Substitutions in a minibinder against a DNA primase/nucleoside triphosphatase C-terminal domain-containing protein

The target is a DNA primase/nucleoside triphosphatase C-terminal domain-containing protein, or possibly one domain of it.

Target sequence: MSASHFQQFLTEATASDPSGDSPLGPDCLYGLYVSWAELHGLTPKPDQAFRAGMLRCGVDIRNSRLRMKGPAAADYILSSYPAVA

Starting binder: SIPELREKVKVIYVFIAILVIAFEENRPASKKDPERRARAHSFVVVVRRAASEKLAAVRAAGDPRMRDIEARLERSLALLDRLERILNELDQ

Modelled complex:
């Protein structure tokens, strides 16, 4: 089965957090997605398209129960921040 | 433009938040990686200056359309202070 762009993001960058203690609210989840896309040489979709894509993947961004998987987003941010500051 | 500034400030805020999570969730590995901590310290210096300059400009403009941007910059600076405290703890 082919994974969609957003399904691939969820699979590669997130893990289940059933406790819901993760600070991955809607803004942080989008920031993680942007970091993932940039790390893979992809153009990130805008926030509205991301929200629609999450809904299609069955993710409620207001209560996602997801946490960040591994440090890849942090590594991207630490190498790229001068361009965005 | 105000929309461009709003988006940039949102990106700044989420970058800080992601770094706080990364260093909090993986303190043992972060403690053993001084190069990553040094890069994070550099991030704090550069981004604090950029956020402070943007906040000063937003406050000087006094434009009510930028109230949300002002609030997010204030929260960003507070979150940067938290990141710096985490890094200083790990340096010990």

All structures and binding outcomes here are computed predictions, not measurements.

1. The starting binder is our first reference. F15L shrinks a helix 1 side chain resting on target I77 and V84. Bearing this substitution, the binder is predicted to bind less strongly. No reliable pose emerges, so contacts cannot explain why.

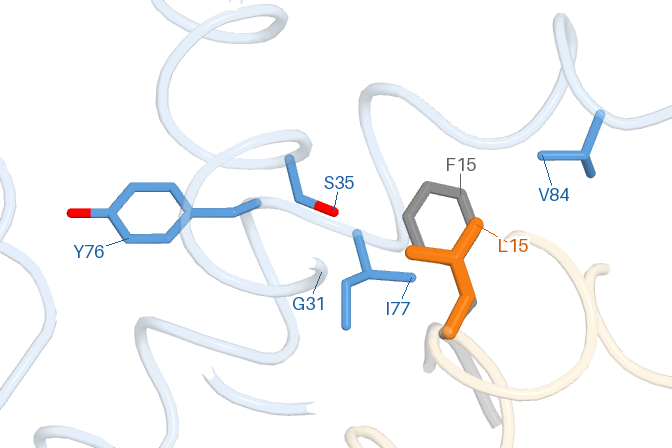
F15L near target I77 and V84, with the old side chain gray, the new one orange and target residues blue. Each close-up shows one of several predicted models, with close polar atoms joined by dashes; a bond that most other predictions lack is treated as absent in the text.

2. A40Q lengthens a helix 3 residue that grazes target L78. The predicted effect on binding is unfavorable. The variant has no dependable placement; glutamine may simply lack room.

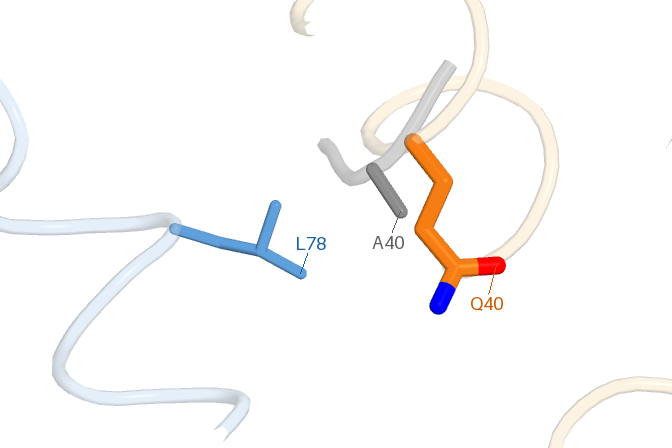
A40Q beside target L78.

3. I18A trims a helix 1 side chain lying against target G31, L32 and I77. Applied to the reference, it yields a tighter predicted binder and is carried forward. Alanine only brushes those residues, while binder V14 gains target Y30 and binder F15 gains target G31 and V34. The smaller residue probably lets the helix settle closer.

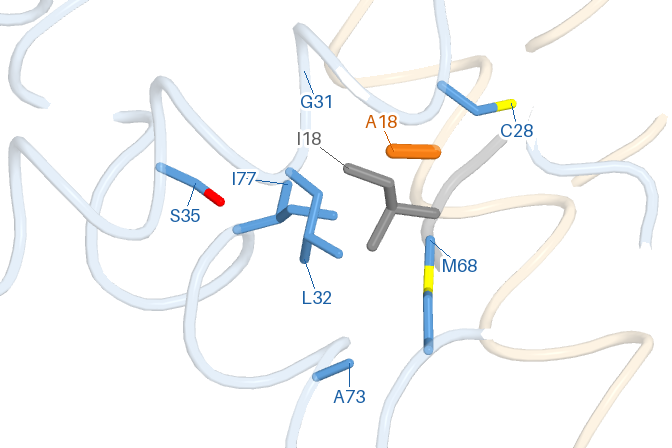
I18A among target G31, L32 and I77.

4. This round combines I21L in helix 1 with R39Y and F43Y in helix 3. Binder I21 touches target C28 and M68, binder R39 forms a salt bridge with target D75 and a hydrogen bond with S79, and binder F43 meets target L78 and Y81. Under these substitutions, predicted binding is worse. Packing at all three positions persists, but both polar links disappear, a plausible cause that this round cannot isolate.

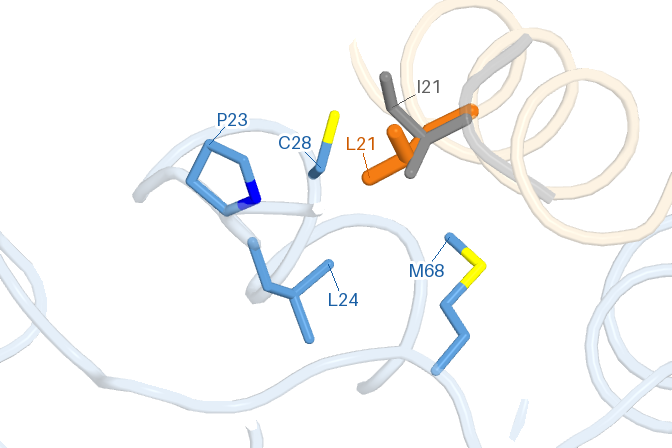
I21L near target C28 and M68.

5. R36I replaces a helix 3 arginine that touches target P71 and pairs with D75. With this substitution, the binder is expected to bind less strongly. Isoleucine reaches target A74 and L78, but that nonpolar contact apparently cannot repay the lost salt bridge.

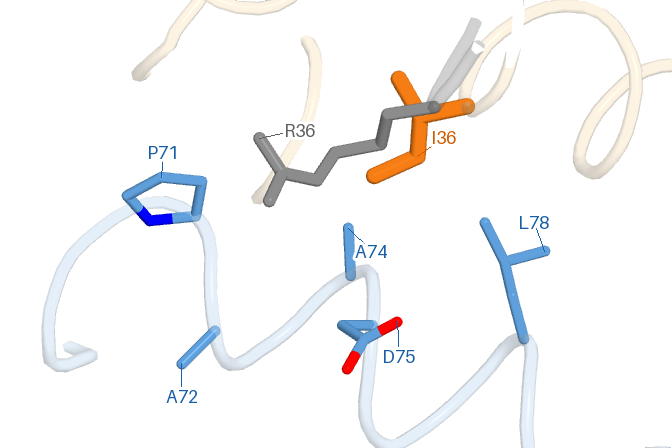
R36I near target P71, A74, D75 and L78.

6. F15N puts a small amide in place of a ring now touching target G31, V34, S35, I77, Y81 and V84. The computed effect is unfavorable. Asparagine keeps target I77 and hydrogen-bonds to S35, probably too little return for the packing surrendered in this pose.

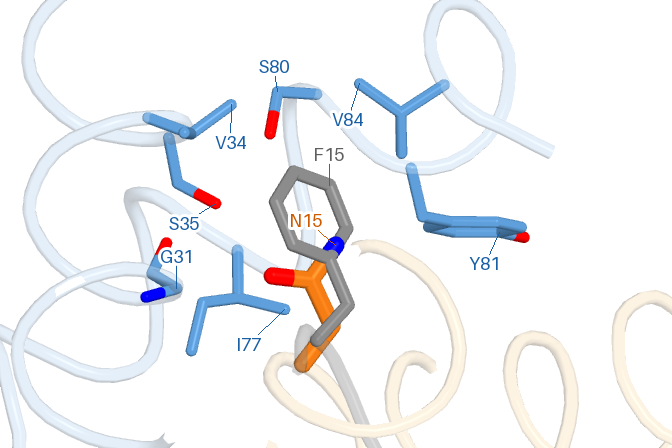
F15N near target V34, S35, I77 and Y81.

7. A22F enlarges a helix 1 residue lying against target M68 and A74. It yields a far tighter predicted binder, which becomes the reference. The ring covers target G70, P71 and A74, and the binder shifts, bringing its F43 onto target I77. The added nonpolar packing seems to outweigh a lost salt bridge between binder K10 and target D47.

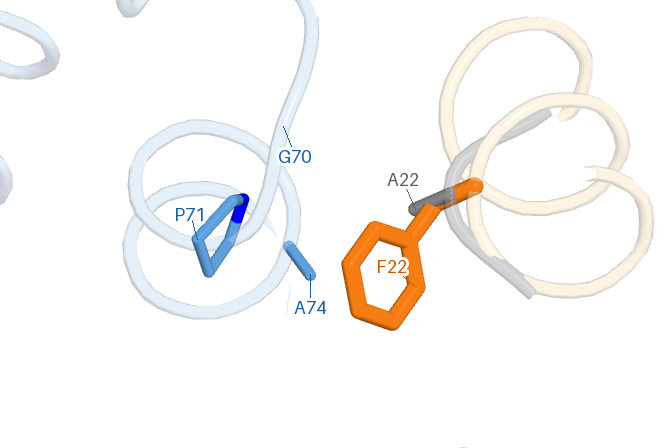
A22F at target G70, P71 and A74, with the old binder laid onto the new pose.

8. F43M, V46W and K54M all alter helix 3. Binder F43 contacts target I77, L78 and Y81, binder V46 meets target Y81, and binder K54 skims target A85. Under these substitutions, predicted binding is far worse, with no reliable pose. Losing one ring or crowding in a larger one could be responsible, but the effects cannot be separated.

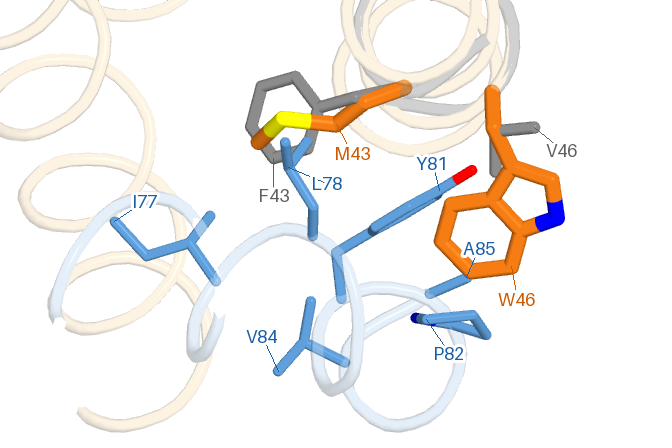
F43M and V46W near target I77, L78 and Y81, with the variant laid onto the earlier pose.

9. A18G, F22I and F43V shrink three side chains that touch, respectively, target M68, the target patch around P71, and target I77, L78 and Y81. Bearing all three, the binder is predicted to bind far less strongly. It cannot be placed with certainty. Two rings are gone and glycine tends to destabilize helices, so several causes are plausible.

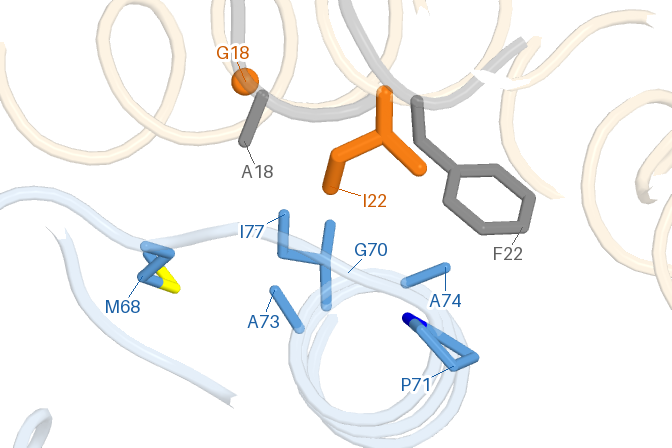
F22I and A18G near target M68, P71 and A74.

10. F15K introduces a charge where the ring now meets target Y76, I77, S80, Y81 and V84. The predicted effect is strongly unfavorable. Lysine retains only target I77, and its charge probably suits this largely nonpolar patch poorly.

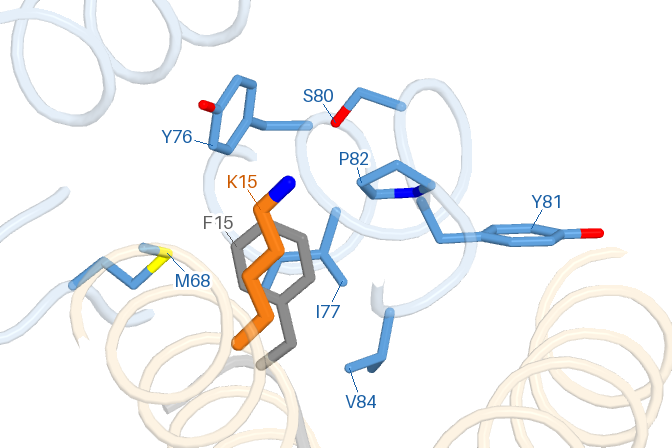
F15K among target Y76, I77, Y81 and V84.

11. F15T offers those same target residues a small, branched side chain. Applied to this reference, it yields a looser predicted binder. Threonine holds only target I77, and no new contacts appear to offset the loss.

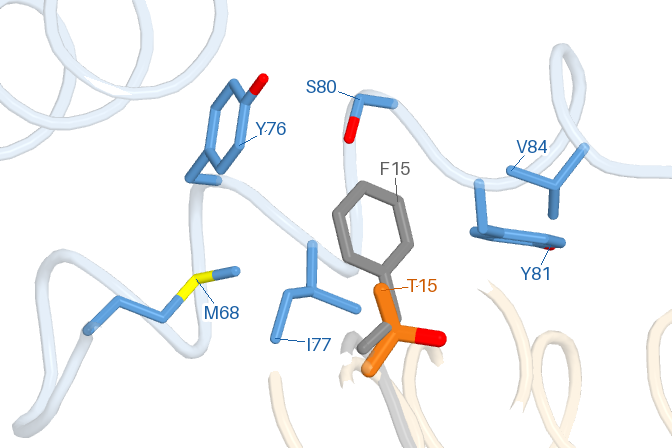
F15T among target Y76, I77, Y81 and V84.

12. V11K and I21N in helix 1 accompany V47M in helix 3. Binder V11 rests on target V84, binder I21 grazes target R67, and binder V47 meets target Y81. Under these substitutions, predicted binding is better, and all three enter the reference. Methionine spans target Y81 and A85, while the other two make only faint contact. Its longer reach may help, though no variant tests it alone.

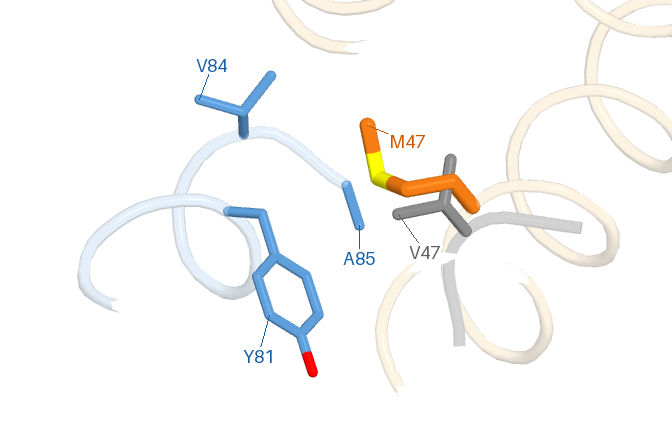
V47M near target Y81, V84 and A85.

13. This round joins F15L with R39D and V45T. Binder F15 lies across target M68, Y76, I77, S80, Y81 and V84; binder R39 now touches only target L78; and V45, in binder helix 3, has no lasting contact. Bearing these substitutions, the binder has about the same predicted strength, so the reference stands. Leucine keeps target I77, Y81 and V84, and aspartate keeps L78. The charge reversal may be tolerated because this pose has no salt bridge there to lose.

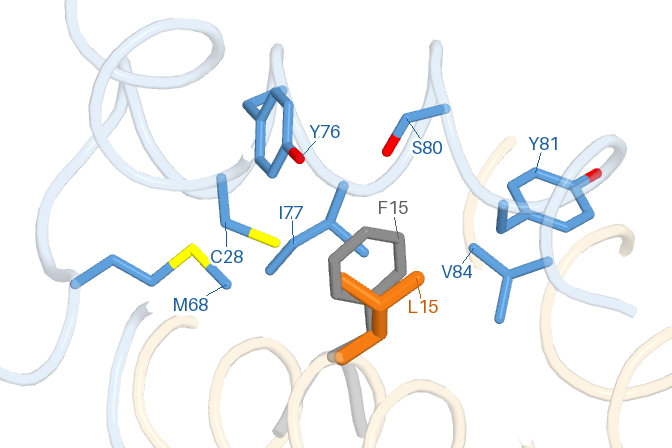
F15L near target I77, Y81 and V84.

14. V14L extends a helix 1 residue touching target S22. The modelled effect is unfavorable. Leucine reaches target D27, Y30 and G31, but binder F15 loses target M68, Y76 and S80, suggesting that the local gain costs more elsewhere.

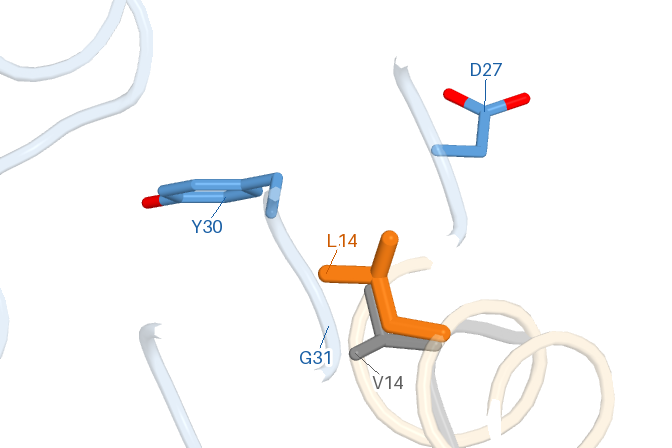
V14L at target D27, Y30 and G31, with the old binder laid onto the new pose.

15. V46L enlarges a helix 3 residue resting on target Y81. It yields a binder predicted to be roughly equivalent to the reference and is not kept. Leucine adds target A85 while binder F15 loses target S80, perhaps an even trade.

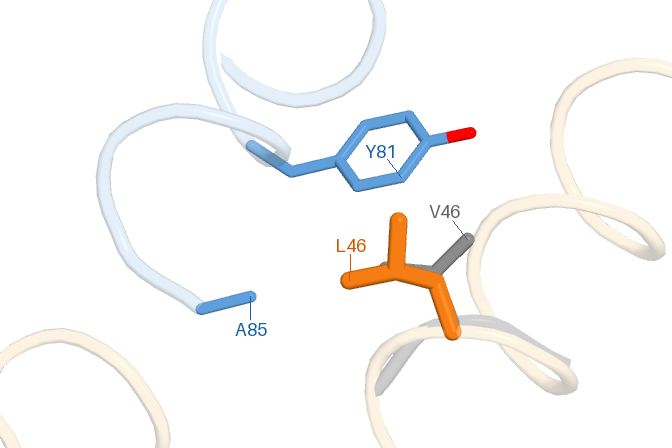
V46L beside target Y81 and A85.

16. R39K exchanges one positive side chain for another against target L78. Under this substitution, predicted binding is essentially unaffected, and arginine stays. Lysine keeps the contact, probably through its similar hydrocarbon stem.

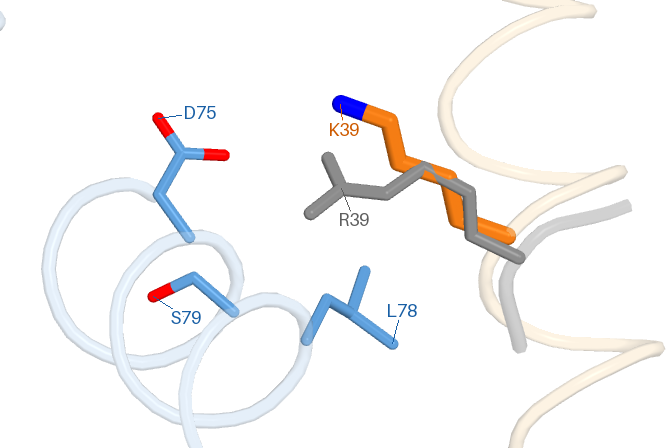
R39K near target D75, L78 and S79.

17. F43S removes the ring lying on target I77, L78 and Y81. Bearing this substitution, the binder is predicted to bind far less strongly. Serine scarcely reaches target L78, and binder M47 and A50 both lose target A85. Binder R39 regains its salt bridge with target D75, but that apparently cannot replace the ring's packing.

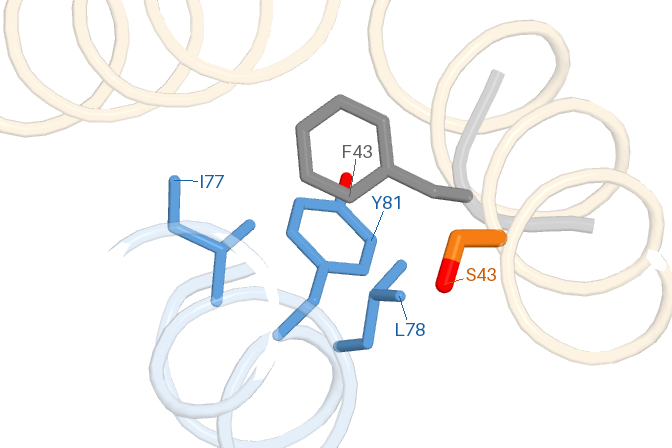
F43S facing target I77, L78 and Y81.

18. F15T returns, now in a reference carrying the round 12 substitutions, where the ring touches target M68, Y76, I77, S80, Y81 and V84. The predicted effect is favorable, and the substitution is kept. Threonine makes only glancing contacts, but the binder shifts: its K8 hydrogen-bonds to the backbone of target V84 and A85, and its K10 meets target Y30. The benefit probably comes from this repositioning, which does not occur in round 11.

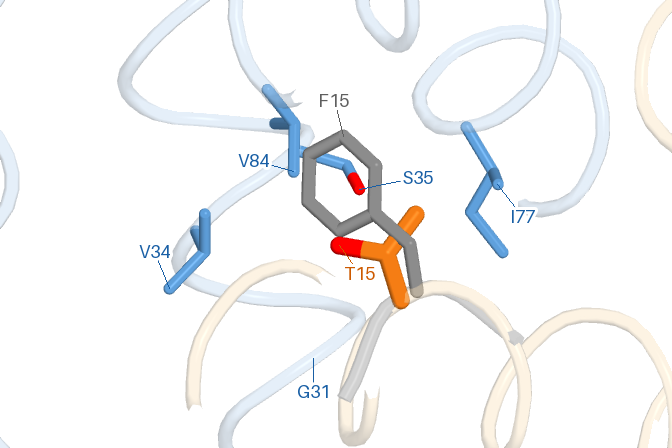
F15T near target G31, V34, S35, I77 and V84, with the old binder laid onto the new pose.

19. Y13H changes a helix 1 ring resting on target D27. It yields a binder predicted to be about equal to the reference, so tyrosine stays. Histidine hardly reaches target D27, suggesting that this contact contributes little.

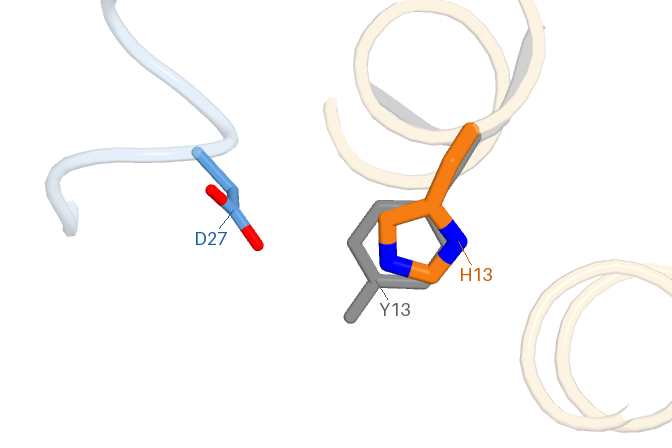
Y13H beside target D27.

The best design is the round 18 variant, carrying V11K, F15T, I18A, I21N, A22F and V47M. It is predicted to bind far better than the starting binder, with a well-defined modelled interface.

Final binder: SIPELREKVKKIYVTIAALVNFFEENRPASKKDPERRARAHSFVVVMRRAASEKLAAVRAAGDPRMRDIEARLERSLALLDRLERILNELDQ

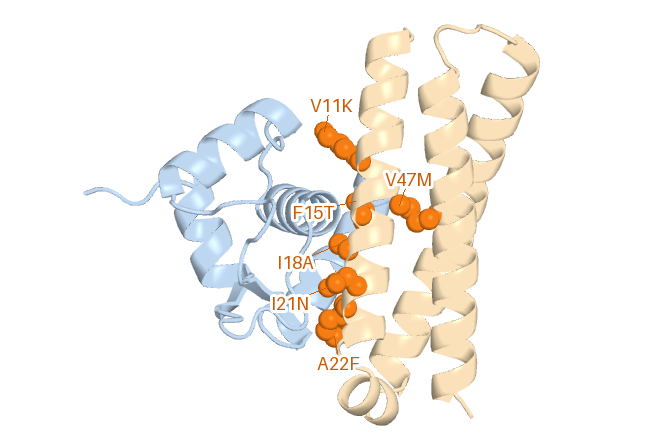
The final complex, with the target pale blue, the binder pale orange and side chains that differ from the start as orange spheres.

The predictions favor two aromatic anchors on the binder: F22 against target M68, P71 and A74, and F43 against target I77, L78 and Y81. Binder L19, V46 and M47 extend that nonpolar surface. At binder position 18, facing target G31, alanine is preferred to isoleucine, and at position 14 valine is preferred to leucine.

Around this packing, the predictions favor positive side chains with a partner in reach, most clearly binder R36 with target D75. In the final model, binder R39 also pairs with target D75, binder K10 pairs with target D47, and binder K8 holds the backbone at the target's C terminus.

Binder position 15 depends on context: phenylalanine is favored in the earlier references, and threonine only alongside the round 12 substitutions and a shifted pose. The predictions argue against lysine at binder position 15, glutamine at 40, trading the arginine at 36 for isoleucine, and replacing the ring at 43 with a small polar side chain.